# Tuning an antibody against a Clostridium zinc ribbon protein

A lysine stands between an aspartate and an isoleucine in a loop of our target, a zinc ribbon domain-containing protein from Clostridium. The starting binder, an antibody Fv, reaches for its positive charge with both chains.

Target sequence: MSLKCICQSILGTIDCWQEVSITKKNVIKKLCKKQIPQKPNYPYTDKIAYCPNCSMFVEDLYCGTCGQKIKWD

Starting design: VH: EVQLVESGGGLVQPGRSLRLSCTTSGFIFIPKVMSWFRQAPGKGLEWVGFINQKAKDYTAEYAAFVKGRFTISRDDSRSIAYLQMTSLKPEDTAVYYCSRDRRRYGAPDYWGQGTLVTVSS VL: DILMTQTPLSLSVTPGQPASISCKSSQSAFTIRGKSFLYWYLQKPGQSPQLLIYEASNRASGVPERFSGSGSGTDFTLKIRRVEAEDVGVYYCMQDNGTQNTFGQGTKVEIK

A model of the two together, with the target as the first chain:
């Protein structure tokens, strides 16, 4: 099971979890949402990709600044 | 360790075709723009072209002196970039380099050792 | 078409003395978020090119502090504060405007 699939499952059920504070749920949701790939932005040239979440330059599977997973396909 | 290894060079007659390969390892290939450069013996560096990522539909740009004759492609599953050369001319004689375009600060940073293409009768 | 002009084309330097190489672009350098896409490379004898300076003024990893880049618009300079024997080779500037890359002619640096 991929990290994407695990995180989607968590996001689908987390609001119903017992014995976990709302603060902890919100942290878990934030981390899990970053595992769902998002397309990079190309605001200047087709050669230079930027993170859709934090607008920093990206060159790998994840944004090195904020941890957002990038959809390159 | 980042590696780029060019291969496929050799002696060919004018008008013939040759395909160069750039085999890469030690970095994540899919998000990188891949570039080709060349250097004729005793001459300066020249840019040949580049190919964008799949997210930009593998579009490519070429220097004017090779446009219509050279085609850049890539195989993301094998982490290989290609330079297909056709209608080769003696002035295409050069060492051909591939490089990854490192987008952290917009700099092509790692180059292979090159492969020599000699176009001669 | 963008033309990159380097001067001088050849430079003979006494060890420990400074060196300066000019690169002039026929058009203003492409700029994103205040960073000029202008690069300096060194090709030592028998080697592949190595990146020295990116974005006009930033040293690449592992490049000695004696190298510095400056400039904006159409005029750029590479300086070597105190030339060492290992600095011999051909220096190239290169521009990247997002669709085309252009090298200068190169500057050969030798020790006299």

That lysine is K47. Target residues have no prefix, while H: and L: mark the antibody's heavy and light chains, numbered sequentially along each. Every trial mutates the incumbent, the best design so far, and is compared with it. All structures and binding outcomes here are computed predictions, with no assay behind them.

Trial 1. Problem: What do H:K32→H, H:R103→S and L:R33→Y do together? In CDR-H1, H:K32 forms a salt bridge with D60 and hydrogen-bonds to the E59 backbone. H:R103 in CDR-H3 lies against F57 and E59, while L:R33 in CDR-L1 touches Y44, Y50 and S55. Solution: They are predicted to diminish binding sharply, and the variant has no reliable placement. Shedding so much positive charge, some beside the acidic E59 and D60, may be the cause.

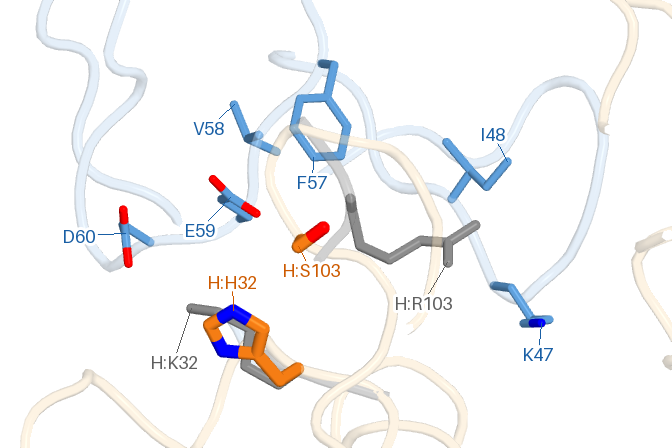
H:R103→S and H:K32→H near F57, E59 and D60, laid onto the earlier design's pose, with old side chains gray, new ones orange and target residues blue. Only one of the repeated predictions is pictured each time, with dashes for its possible hydrogen bonds; the text follows the consensus of the predictions, so the two can differ.

Trial 2. Problem: How does the design take H:D101→S, H:R104→K and L:D96→S? These aspartates, in CDR-H3 and CDR-L3, form salt bridges with K47, and H:R104 contacts F57 and E59. Solution: The predicted effect is strongly negative, with no trustworthy pose. Serine can hydrogen-bond but carries no charge, so K47 is probably left without adequate partners.

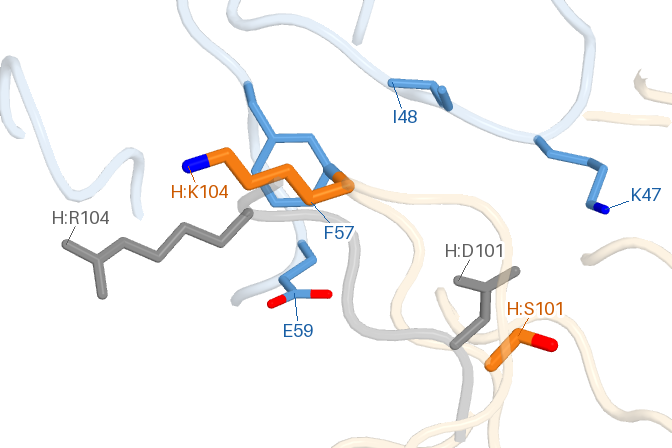
H:R104→K and H:D101→S near K47, F57 and E59.

Trial 3. Problem: What follows from H:I28→A, H:D101→E and L:I32→G? The isoleucines rest on L61 and Y44 respectively, and H:D101 pairs with K47. Solution: Predicted binding is diminished, and the pose is uncertain. Glutamate keeps the charge but may overreach, while the smaller residues offer less hydrophobic surface.

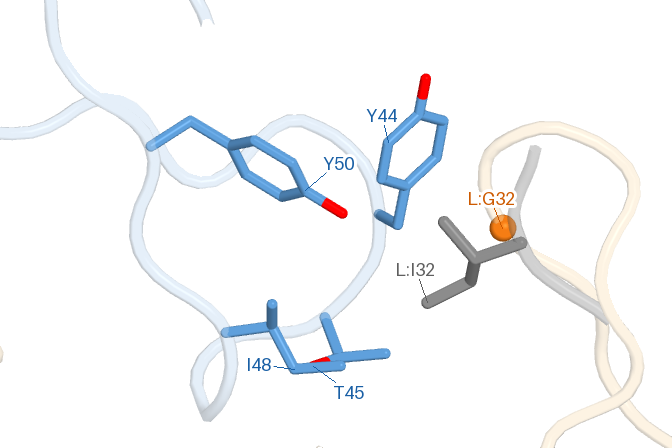
L:I32→G near Y44, T45, I48 and Y50.

Trial 4. Problem: What about H:R102→N, L:R33→K and L:N101→H? H:R102 only grazes F57 and E59, as L:N101 does K47. L:R33 lies against Y44 and Y50 and hydrogen-bonds to Y44 and the S55 backbone. Solution: The predicted effect is negative, and no convincing complex emerges. Lysine lacks arginine's flat guanidinium group, which may suit the tyrosines, though the other mutations could matter as much.

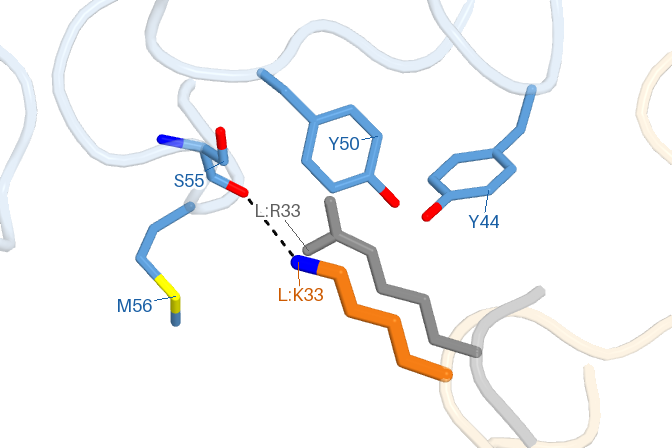
L:R33→K near Y44, Y50 and S55.

Trial 5. Problem: Where do H:K56→Y, H:D101→Y and H:R103→N lead? H:K56 in CDR-H2 lies along Y42 and forms a salt bridge with D46. H:D101 pairs with K47, and H:R103 touches F57 and E59. Solution: They are predicted to diminish binding greatly, leaving the placement unresolved. Neutral, bulky tyrosines are probably poor substitutes for the charges that complement D46 and K47.

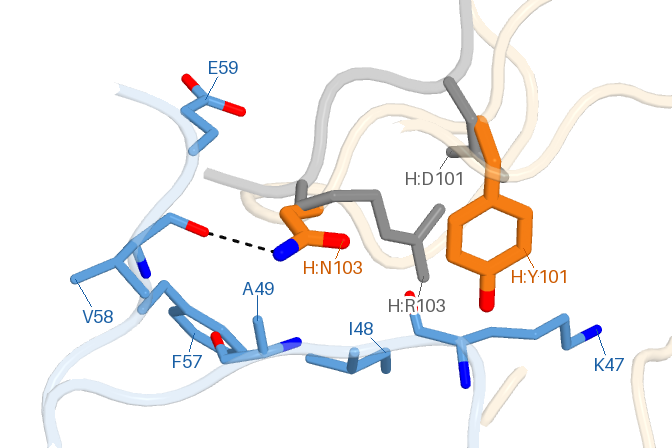
H:R103→N and H:D101→Y near K47, F57 and E59.

Trial 6. Problem: What comes of H:I28→P and H:Y105→F? H:I28 rests on L61, and H:Y105 in CDR-H3 just brushes F57. Solution: The predicted effect is neutral, so the incumbent stays. Proline still meets L61, and phenylalanine only skims E59. Neither isoleucine's shape nor tyrosine's hydroxyl seems essential here.

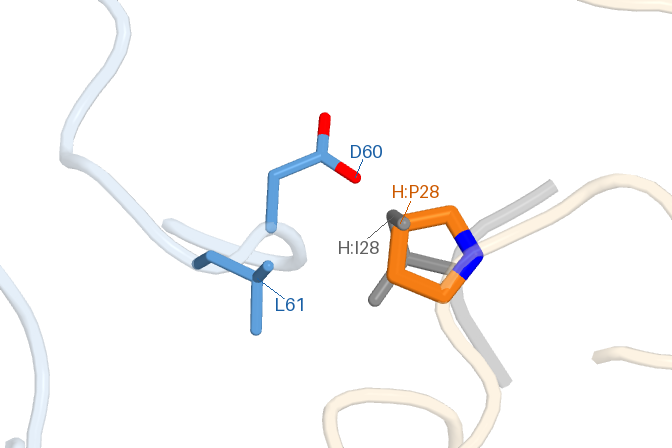
H:I28→P near D60 and L61.

Trial 7. Problem: How do H:P31→T, H:R103→G and L:N101→D fare? H:P31 sits against E59, D60 and W72. H:R103 lies on F57 and E59, hydrogen-bonding to E59 through its backbone, and L:N101 grazes K47. Solution: They are predicted to boost binding, and all three enter the incumbent. H:T31 keeps D60 and W72 and hydrogen-bonds to the E59 backbone, which proline cannot do. L:D101 adds a salt bridge with K47, while H:G103 hardly touches E59. Elsewhere, H:N52 gains a hydrogen bond to the D46 backbone and L:R33 leaves Y44. The new polar contacts plausibly explain the gain, though no mutation can claim it alone.

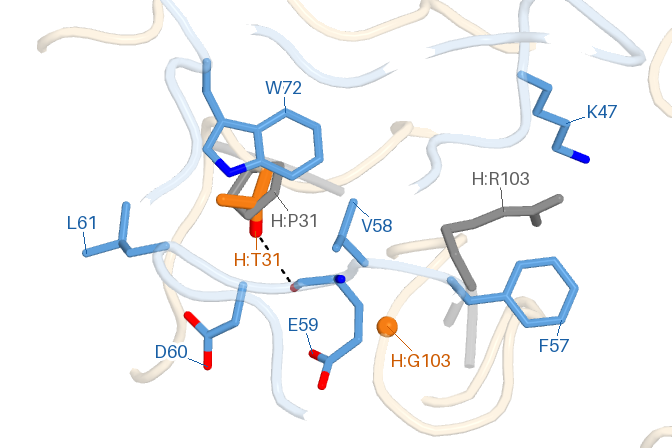
H:P31→T and H:R103→G near F57, E59, D60 and W72.

Trial 8. Problem: What happens with H:T31→W and H:K56→M? H:T31 bonds to the E59 backbone and touches D60 and W72, while H:K56 contacts Y42 and D46. Solution: The predicted effect is heavily negative, without a dependable pose. Tryptophan may crowd the space threonine fills, and methionine has roughly lysine's reach but no charge for D46.

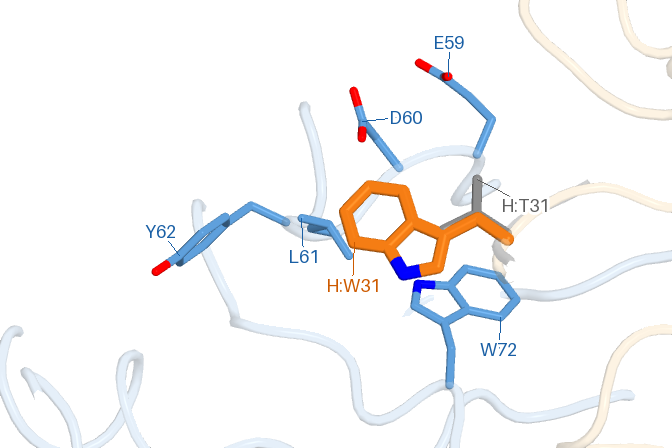
H:T31→W near E59, D60 and W72, laid onto the earlier design's pose.

Trial 9. Problem: What is the result of H:A55→S, H:K56→L and L:R33→K? H:A55 in CDR-H2 nestles against P40 and W72, sharing a backbone hydrogen bond with W72. H:K56 contacts Y42 and D46, and L:R33 now meets Y50 and S55. Solution: Predicted binding is much diminished, and the complex cannot be placed with confidence. Losing the charge opposite D46 is again a suspect, as is lysine at L:33.

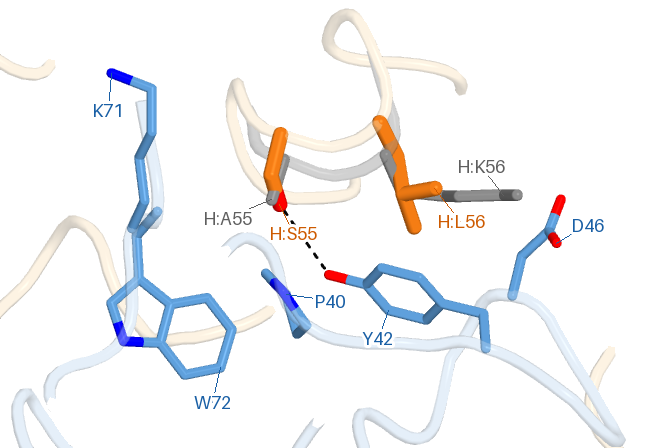
H:A55→S and H:K56→L near P40, Y42, D46 and W72.

Trial 10. Problem: How does the interface respond to H:T31→V, H:A55→E and H:G103→R? H:T31 bonds to the E59 backbone, H:A55 touches P40 and W72, and H:G103 skims E59. Solution: The set is predicted to diminish binding. Valine fills threonine's place but has no hydroxyl, and the hydrogen bond disappears. H:E55 reaches K39 and bonds to Y42, and H:R103 settles on I48 and F57. Meanwhile H:I30 leaves W72, and the hydrogen bonds from H:N52 to D46 and H:Q53 to Y42 vanish. These losses may outweigh the additions.

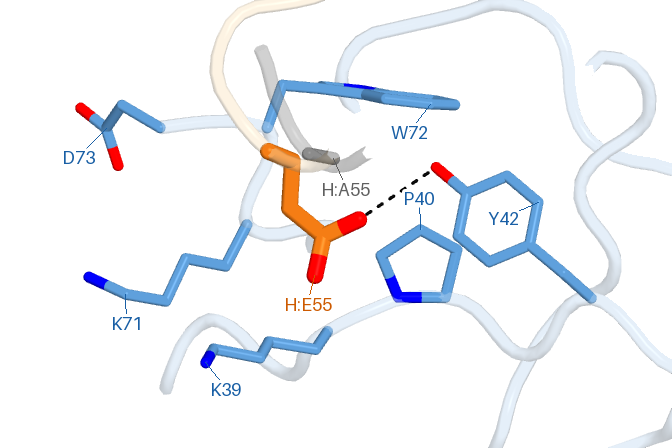
H:A55→E near K39, P40, Y42 and W72.

Trial 11. Problem: What do H:R102→D and L:D96→Q bring? H:R102 now lies against K47 and I48, and L:D96 forms a salt bridge with K47. Solution: The predicted effect is negative. H:D102 ends up near the like-charged E59, and L:Q96 makes only glancing contact with K47 and I48. Repulsion and the missing salt bridge probably both contribute.

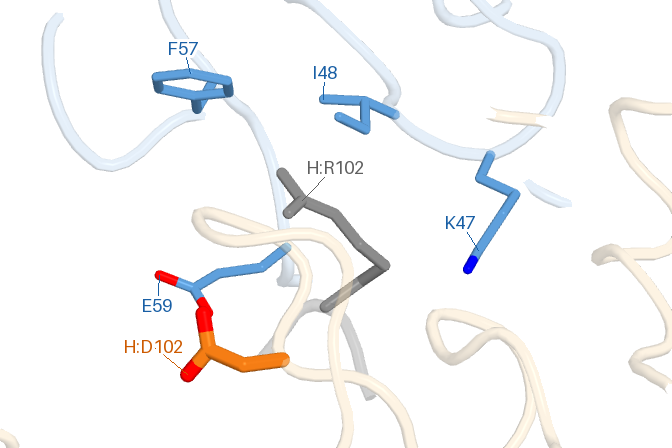
H:R102→D near K47, I48, F57 and E59.

Trial 12. Problem: What about H:I30→F, H:T31→L and L:R33→W? H:I30 rests on W72, H:T31 contacts E59, D60 and W72, and L:R33 lies on Y50 and bonds to the S55 backbone. Solution: They are predicted to diminish binding steeply. H:F30 and H:L31 reach L61, and L:W33 reaches M56. However, the hydrogen bonds to S55 and E59 go, including the one from neighboring H:K32. Extra hydrophobic contact appears to be poor compensation.

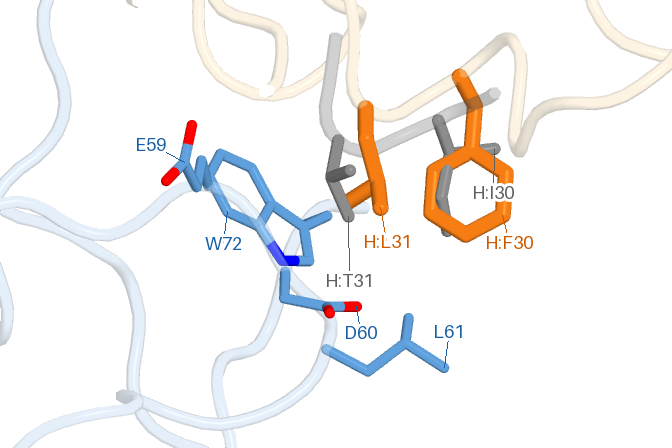
H:T31→L and H:I30→F near E59, D60, L61 and W72.

Trial 13. Problem: Where do H:T31→R and H:K56→I take the design? H:T31 sits among E59, D60 and W72, and H:K56 lies along Y42 while pairing with D46. Solution: The predicted effect is strongly negative, and no credible pose is found. Arginine matches the nearby acids in charge but may be too large, and isoleucine cannot pair with D46.

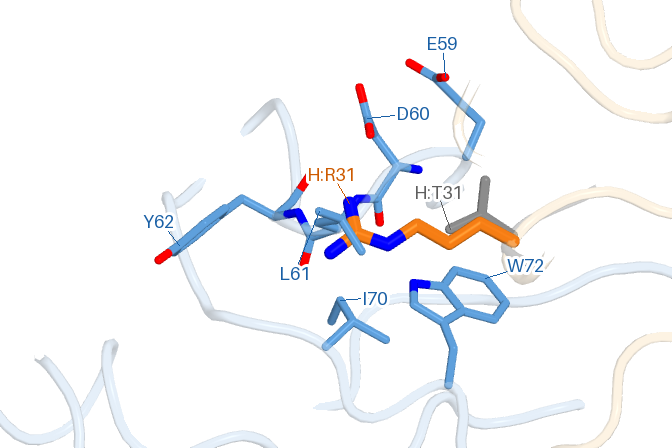
H:T31→R near E59, D60 and W72, laid onto the earlier design's pose.

Trial 14. Problem: What follows H:G103→S, L:I32→F and L:F37→E? H:G103 skims E59. In CDR-L1, L:I32 rests on Y44, and L:F37 on I48 and F57. Solution: Predicted binding is greatly diminished. H:S103 remains marginal, L:F32 shifts to I48, Y50 and F57, and L:E37 holds no lasting contact. L:F30 loses T45, L:R33 loses Y50, and H:K32 loses its bond to the E59 backbone. A larger ring and a charge beside this hydrophobic patch may unsettle the loop.

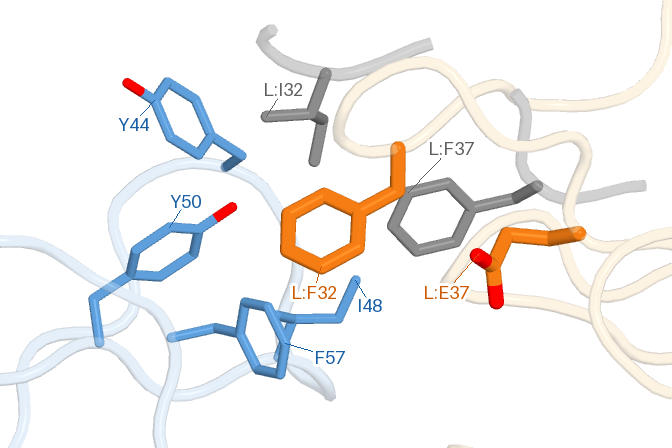
L:I32→F and L:F37→E near Y44, I48, Y50 and F57.

Trial 15. Problem: How do H:I30→R, H:K56→R and H:R102→P play out? H:I30 rests on W72, H:K56 contacts Y42 and D46, and H:R102 lies against K47 and I48. Solution: They are predicted to diminish binding. H:R56 preserves both the Y42 contact and the D46 salt bridge. H:R30 only brushes L61 and W72, and H:P102 touches F57 instead, so lost packing at these positions is the likelier cause.

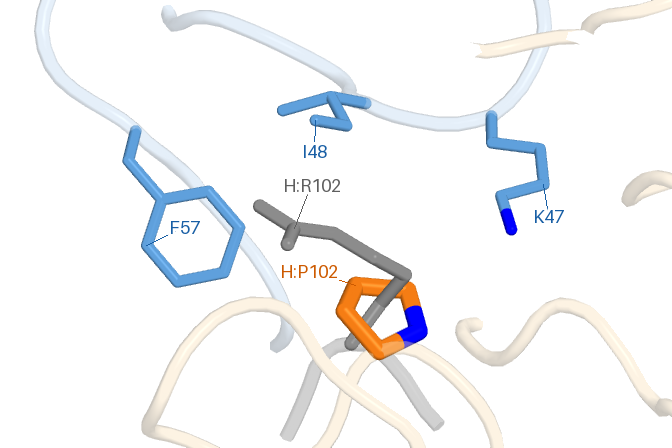
H:R102→P near K47, I48 and F57.

Trial 16. Problem: What do H:N52→S and H:A55→P do in CDR-H2? H:N52 hydrogen-bonds to the D46 backbone, while H:A55 touches P40 and W72 and bonds to W72 backbone to backbone. Solution: The predicted effect is positive, and both join the incumbent. Serine keeps the D46 bond. Proline stays against P40 and W72 but, lacking an amide hydrogen, gives up the backbone bond. H:T59 now touches D46, although the framework's H:E61 sits near that like charge. The contacts do not clearly explain the gain; proline may stiffen the loop in a useful shape.

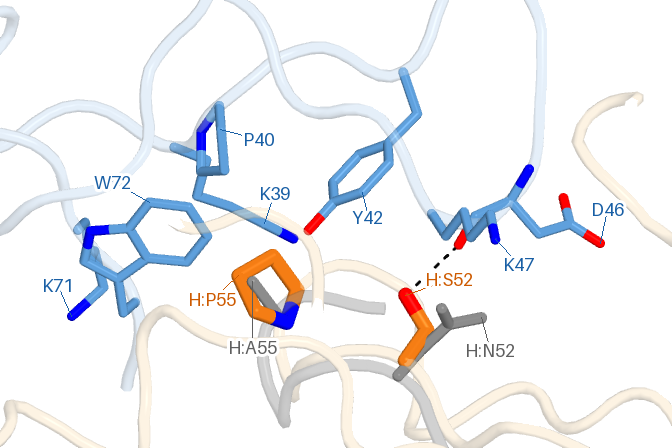
H:A55→P and H:N52→S near P40, D46 and W72.

Trial 17. Problem: What comes of H:T31→S and L:F37→I? H:T31 bonds to the E59 backbone and touches D60 and W72, and L:F37 rests on I48. Solution: Predicted binding is essentially unchanged, and the incumbent stands. Serine reproduces threonine's contacts, suggesting that a small hydroxyl side chain suffices. L:I37 makes no persistent contact, a loss perhaps offset as L:R33 returns to Y44 and H:R104 bonds to E59.

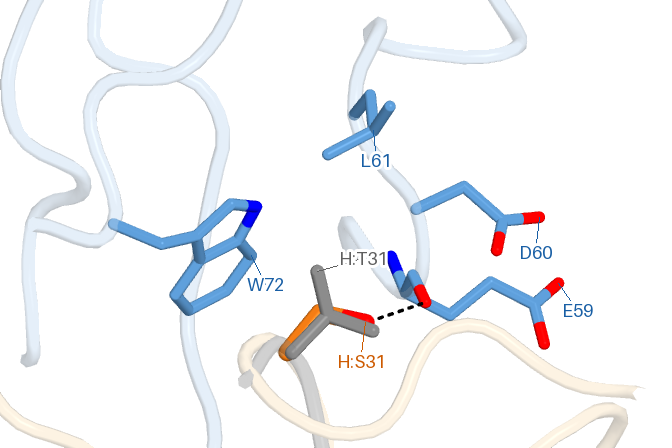
H:T31→S near E59, D60 and W72.

The best design is the one from trial 16, carrying H:P31→T, H:N52→S, H:A55→P, H:R103→G and L:N101→D. It is predicted to bind far better than the start, with moderate confidence in its interface.

Final design: VH: EVQLVESGGGLVQPGRSLRLSCTTSGFIFITKVMSWFRQAPGKGLEWVGFISQKPKDYTAEYAAFVKGRFTISRDDSRSIAYLQMTSLKPEDTAVYYCSRDRGRYGAPDYWGQGTLVTVSS VL: DILMTQTPLSLSVTPGQPASISCKSSQSAFTIRGKSFLYWYLQKPGQSPQLLIYEASNRASGVPERFSGSGSGTDFTLKIRRVEAEDVGVYYCMQDNGTQDTFGQGTKVEIK

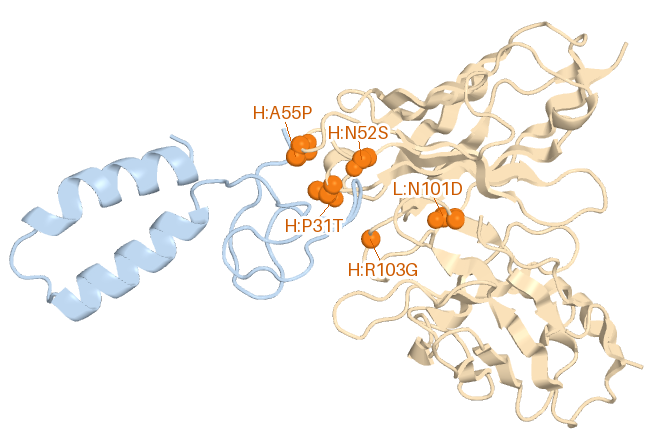
The whole final complex, with the target pale blue, the binder pale orange and side chains that differ from the start as orange spheres.

So what does this target want? Because the mutations came in groups, each position's role is an inference. The predictions favor aspartates at H:101, L:96 and L:101 around K47, with H:V33, H:F50 and H:R102 packed alongside. They favor a positive charge at H:56 for D46, and lysine at H:32 beside E59 and D60. Small hydroxyl side chains suit H:31 and H:52, where they bond to the target's backbone. H:I30 and H:P55 supply compact nonpolar surfaces for W72, and glycine is enough at H:103. In CDR-L1, the predictions favor isoleucine at L:32 against Y44 and arginine at L:33 against Y50 and S55.

They disfavor neutralizing the partners of D46 and K47, putting bulk at H:31, placing an acid at H:102 near E59 or at L:37 beside the hydrophobic patch, and trading hydrogen bonds to the target's backbone for large hydrophobic side chains.